# Side-chain choices in a minibinder for a YbjN domain-containing protein

The binder covers a patch of helix, strand and loop on a YbjN domain-containing protein from Acetatifactor, where aromatic and small nonpolar residues lie among charged ones. All structures here are predictions, and every outcome is calculated from them rather than measured.

Target sequence, possibly one domain of the protein: MTNIQAKAKIGQYLKEHFIRHQEDEDDGISRYTILYKGCENCPDKVLEACIWFYPDVMECRVYYNCNGAQWCRESGHRGELMRLLNFCNARVWICMDDGEGGALYRPGYLYTPRFYITEDDCFDITLTTMIPLDFYEMAPLETEDYITAACPELMDRLSIPVFSVLLGKASAEQAIGRVKEELFGESGQA

Starting minibinder, 66 residues: MKSILSQRELDELEREFLAAGPKTPRQAELKTLIVDTVRAAKAARYSVVRRALEVEILESVAEYNA

Each round mutates the binder and compares it with the parent sequence, the best design up to that point.

Round 1. Q: Val55, in binder helix 3, rests against target Lys37. What does V55D do?
A: Computed binding goes down sharply. Asp55 hardly reaches Lys37, and the binder shifts, losing its helix 2 contacts with target Phe18. Nonpolar contact with the lysine's carbon chain probably matters more here than an opposite charge.

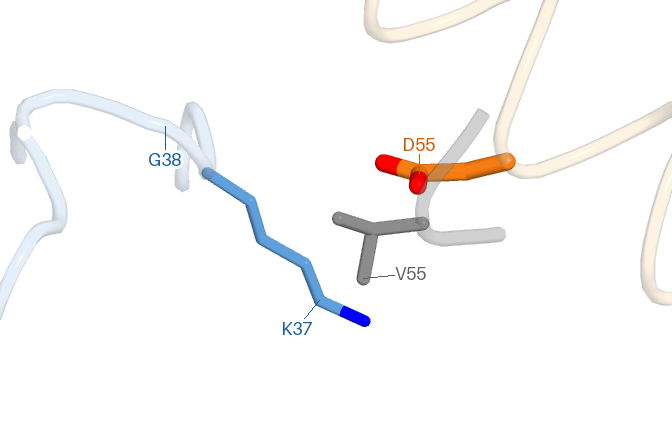
V55D beside target Lys37 and Gly38, with the old side chain gray, the new one orange and target residues blue. Each close-up shows one of several predicted models, with close polar atoms joined by dashes; the text counts only contacts that most of the models share.

Round 2. Q: Leu33, in binder helix 2, only grazes target Arg20. How does L33F fare?
A: The modelled interaction is about the same. Phe33 also just brushes Arg20, suggesting a peripheral position, although binder Glu56 loses its packing against that arginine. The parent sequence stays.

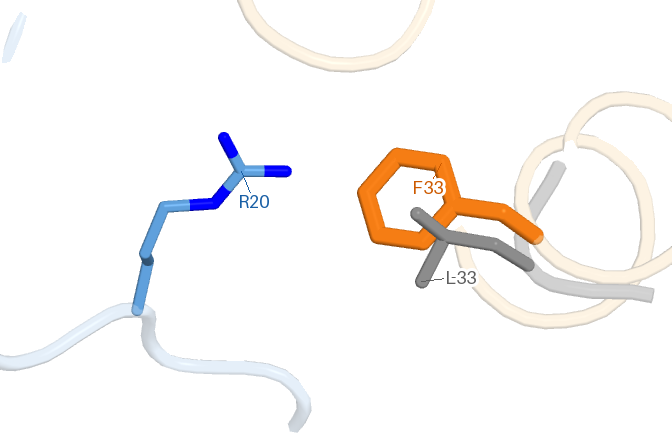
L33F with target Arg20.

Round 3. Q: Binder loop residue Lys2 has no lasting target contact, while Asp36 in helix 2 lies against target Phe18. What follows from K2Y/D36N?
A: The variant outperforms in silico and becomes the parent sequence. Tyr2 finds no steady partner, and Asn36 still meets Phe18. A neutral amide may suit that ring better than a charge, but neither mutation is tested alone.

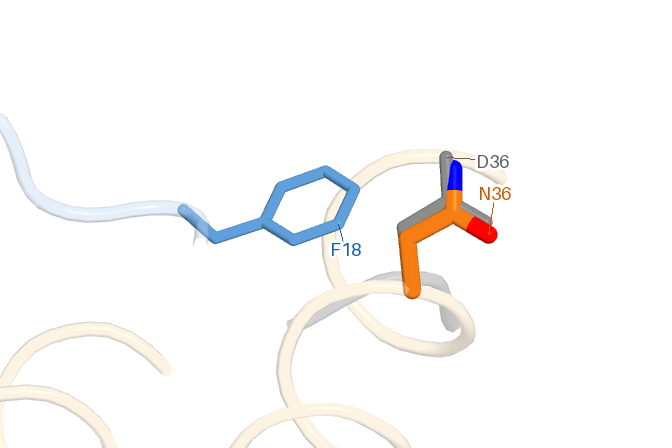
D36N with target Phe18.

Round 4. Q: Met1, at the binder's tip, has no regular partner on the target. What is the effect of M1G?
A: Computed binding holds level, and Met1 is kept. Binder Tyr46 gains contact with target Ala103, but Gly1 is as unengaged as the methionine, which probably explains the tie.

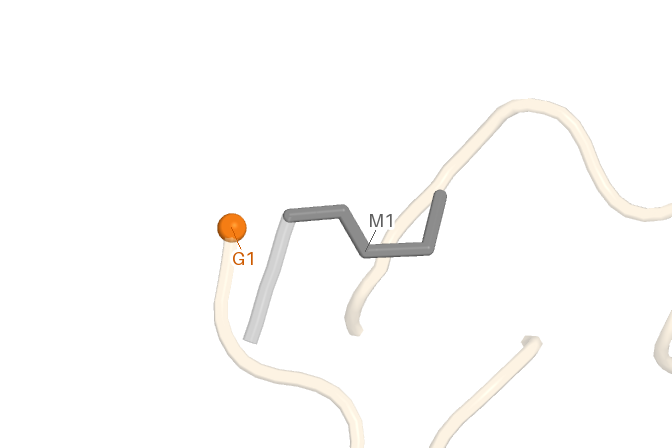
M1G, with no target residue near enough to draw.

Round 5. Q: Ala52, in binder helix 3, sits against target Tyr36. What happens with A52Q?
A: This is expected to be a much weaker binder. Gln52 touches target Tyr36 and Lys37 and hydrogen-bonds to the latter's backbone. These added contacts do not explain the loss, though the longer side chain may be crowded.

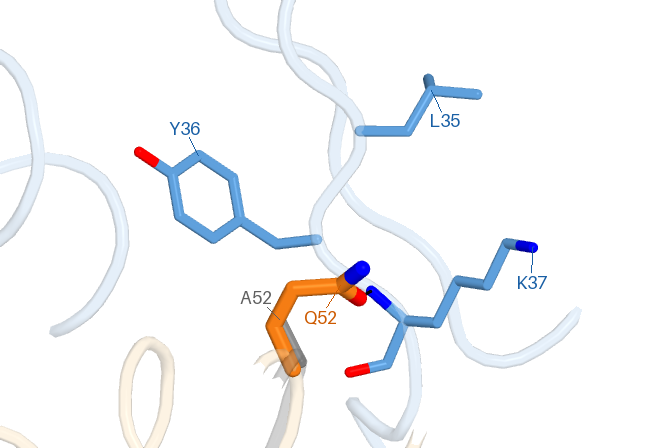
A52Q with target Leu35, Tyr36 and Lys37.

Round 6. Q: In binder helix 3, Arg51 hydrogen-bonds to the backbone of target Gly38 and forms a salt bridge with target Asp156, while Glu59 pairs with target Lys37. How does R51P/E59H compare?
A: It underperforms badly in silico. The binder cannot be placed reliably, so its new contacts are unknown. Proline may distort the helix, and both charge pairs are at risk, but the two effects cannot be separated.

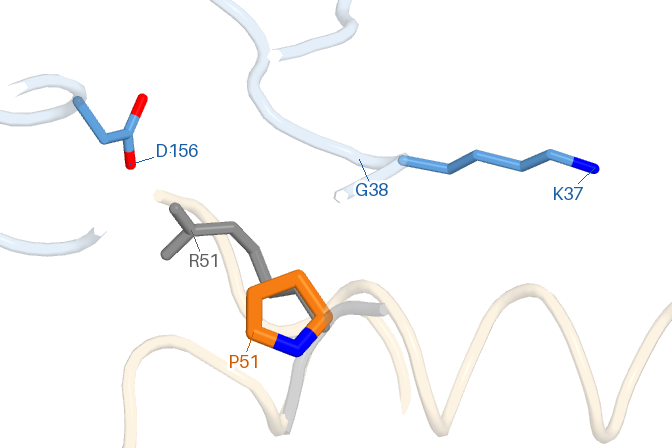
R51P laid onto the earlier design's pose, with target Lys37, Gly38 and Asp156.

Round 7. Q: Binder loop residue Arg45 touches target Gly101 and makes a salt bridge with target Asp145. What does R45N do?
A: Computed binding is essentially unchanged. Asn45 keeps no steady target contact, so the salt bridge seems to contribute little, as is common for pairs exposed to water.

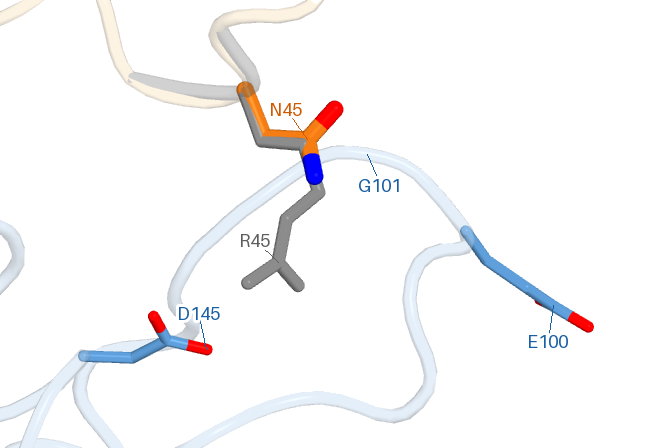
R45N with target Glu100, Gly101 and Asp145.

Round 8. Q: The parent sequence still has Arg45 against target Gly101 and Asp145. What about R45Q?
A: The two perform alike in silico, and Arg45 stays. Gln45 merely skims target Gly101 and Gly102, again suggesting that the charge is dispensable.

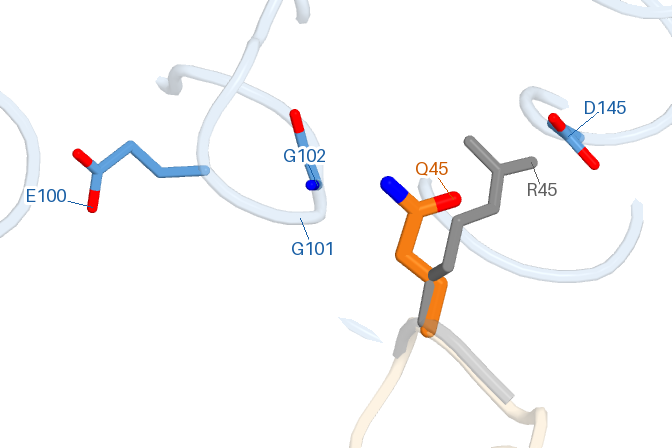
R45Q with target Glu100, Gly101, Gly102 and Asp145.

Round 9. Q: Binder loop residue Tyr46 lies across target Ala149, Ala150 and Glu153, and binder Val55 meets target Lys37. What comes of Y46N/V55D?
A: The modelled interaction gets far weaker, and no dependable arrangement of the complex emerges. V55D was costly alone in round 1 and may be enough to explain this, leaving the role of Y46N unclear.

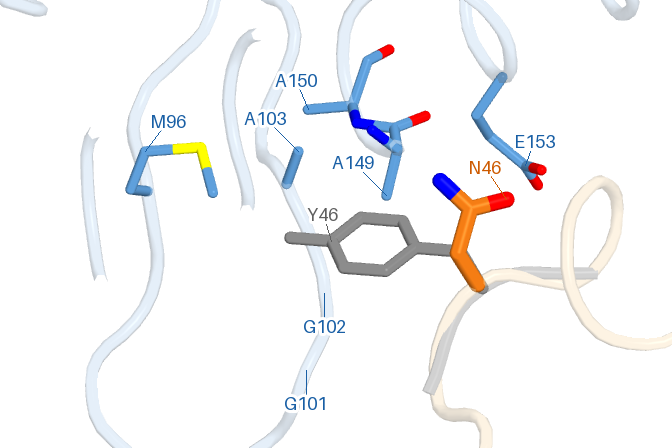
Y46N laid onto the earlier design's pose, near target Ala149, Ala150 and Glu153.

Round 10. Q: Binder Arg45 contacts target Gly101 and Asp145, and Val48 in binder helix 3 nestles among target Tyr36, Pro152 and Glu153. How does R45I/V48L fare?
A: Computed binding goes down steeply. Ile45 has no steady partner, while Leu48 also reaches target Asp156, and the backbone hydrogen bonds from binder positions 47 and 48 to Glu153 disappear. Since position 45 tolerates other changes, leucine's bulk is the likelier cause, though neither mutation is isolated.

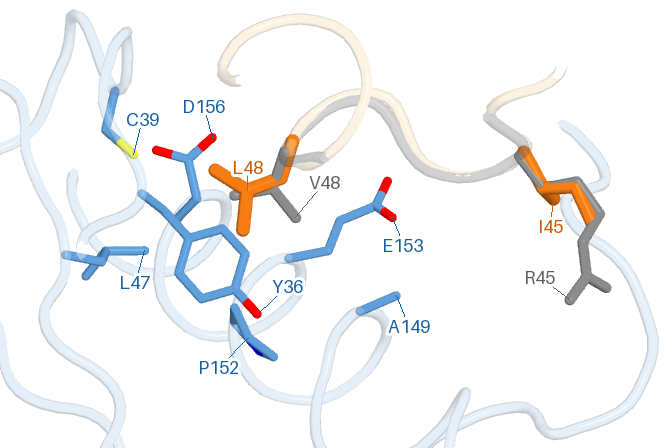
R45I/V48L near target Tyr36, Pro152, Glu153 and Asp156.

Round 11. Q: Binder Tyr46 covers target Ala149, Ala150 and Glu153. What is the effect of Y46W?
A: The variant roughly matches the parent sequence in silico and is not adopted. Trp46 keeps those contacts and adds target Met96, Gly102 and Ala103. The site apparently accepts a larger ring without rewarding it.

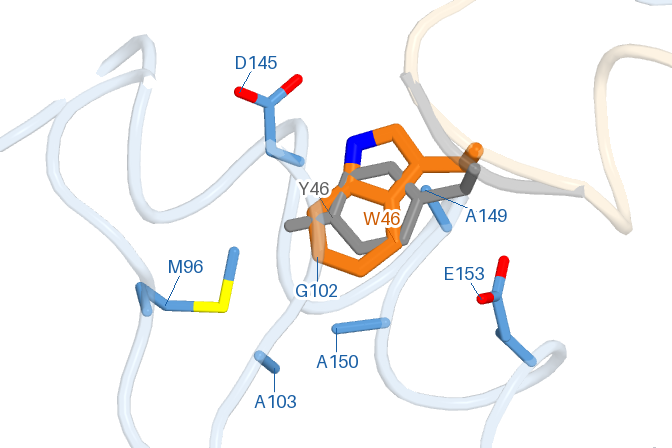
Y46W near target Met96, Gly102, Ala103 and Ala149.

Round 12. Q: With binder Tyr46 still on target Ala149, Ala150 and Glu153, what does Y46P do?
A: A far weaker binder is expected. Pro46 has no lasting hold on the target, and binder Ser47 loses its backbone hydrogen bond to Glu153. Losing the aromatic surface and constraining the loop may both contribute.

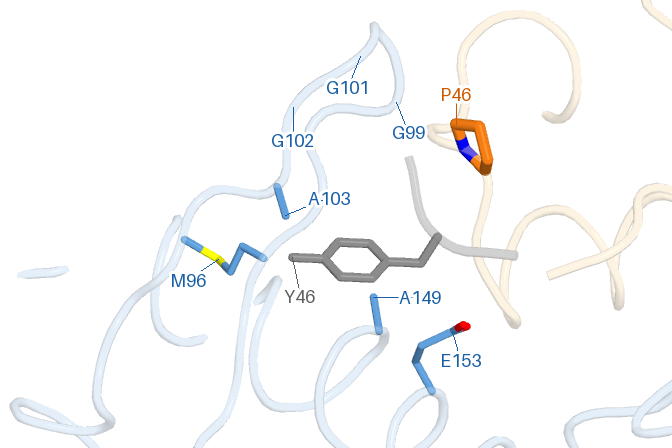
Y46P near target Gly102, Ala103, Ala149 and Glu153.

Round 13. Q: Y46S puts serine in place of the same tyrosine, which spans target Ala149, Ala150 and Glu153. What happens?
A: The modelled interaction gets much weaker. Ser46 touches only Ala149, and the binder shifts. Together with the tryptophan and proline results, this suggests that a broad ring helps seat the loop.

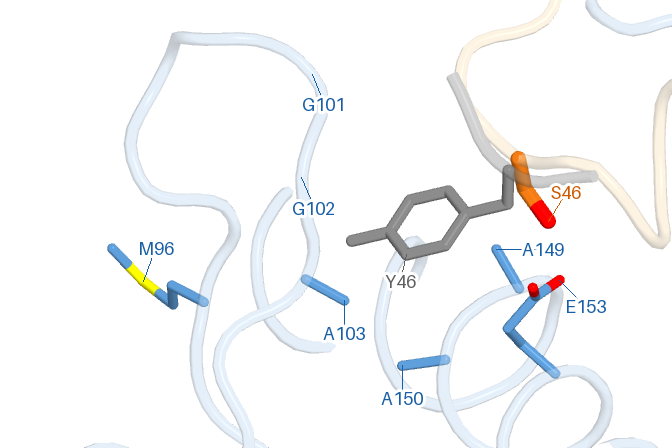
Y46S near target Ala149, Ala150 and Glu153.

Round 14. Q: Glu56, in binder helix 3, leans on target Arg20 and forms salt bridges with it and target Lys37. How does E56Q compare?
A: Computed binding goes up, and the mutation joins the parent sequence. Gln56 stays against Arg20 and hydrogen-bonds to the target backbone at Phe18 and Arg20, while binder Leu53 trades target Phe18 for Ile19. Unlike a carboxylate, an amide can both donate and accept hydrogen bonds, which probably suits this stretch of backbone.

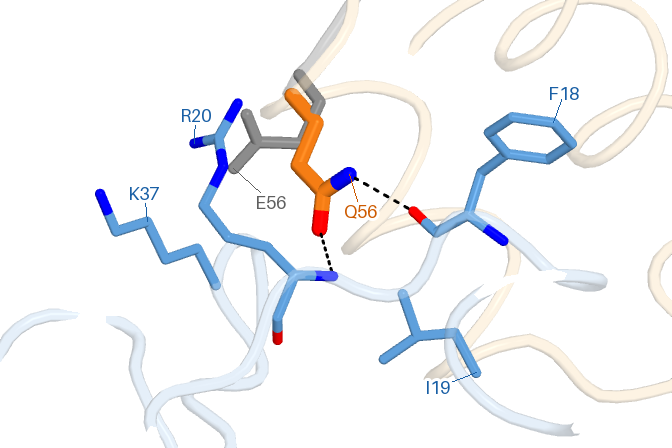
E56Q with target Phe18, Ile19, Arg20 and Lys37.

Round 15. Q: Binder Tyr46 now touches target Gly102, Ala103, Ala149, Ala150 and Glu153 and hydrogen-bonds to the Ala103 backbone. Binder Val48 meets target Tyr36, Pro152 and Glu153. What follows from Y46F/V48Y?
A: The pair underperforms by a wide margin in silico, and its placement on the target is uncertain. Tyr48 may be too large, and Phe46 lacks the hydrogen-bonding hydroxyl, so either mutation could be responsible.

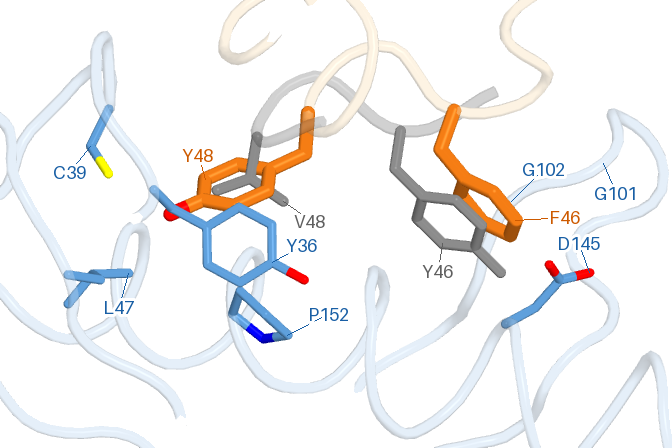
Y46F/V48Y near target Tyr36, Gly102 and Pro152.

Round 16. Q: Val49, in binder helix 3, touches target Ala149. What does V49F do?
A: Computed binding goes down greatly. Phe49 adds contacts with target Ile19 and Thr148, but binder Leu53 loses Ile19, and the backbone hydrogen bond between binder Ala52 and target Lys37 breaks. The ring may wedge the helix out of position.

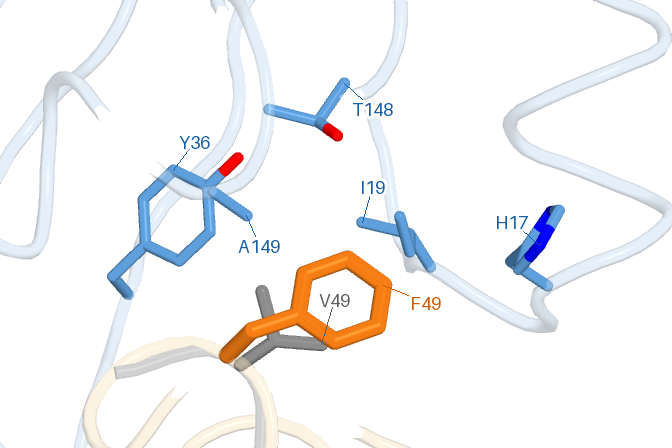
V49F near target Ile19, Thr148 and Ala149.

The best design overall comes from round 14, carries K2Y/D36N/E56Q and is expected to be a much stronger binder than the starting design. Its interface is predicted with confidence.

Final sequence: MYSILSQRELDELEREFLAAGPKTPRQAELKTLIVNTVRAAKAARYSVVRRALEVQILESVAEYNA

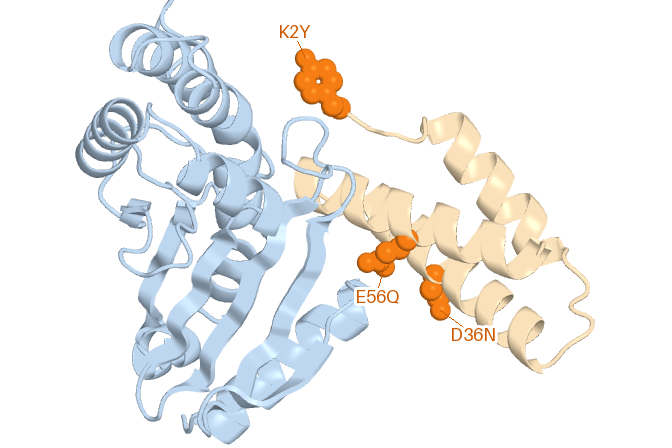
The whole final complex, with the target pale blue, the binder pale orange and the K2Y/D36N/E56Q side chains as orange spheres.

The predictions favor an interface carried by binder helix 3 and the loop before it. In that loop, position 46 does best with a large aromatic side chain, tyrosine or tryptophan, over target Ala149, Ala150 and Glu153. Along the helix, compact nonpolar residues are preferred: Val49 against target Ala149, Ala52 against target Tyr36, Val55 against target Lys37 and probably Val48 beside target Pro152. At binder position 56, glutamine bonded to the target backbone is favored over a salt-bridging glutamate.

The evidence is less direct for binder Asn36 against target Phe18, and for the salt bridges of binder Arg51 and Glu59, because these positions change only in pairs. Binder positions 1, 33 and 45 tolerate the single mutations tried.

The predictions argue against a small residue at binder position 46, extra bulk at 49, 52 and probably 48, aspartate at 55 and, tentatively, proline within helix 3. On this surface, added contacts alone do not raise computed binding, and a close fit that preserves the backbone hydrogen bonds appears to matter more.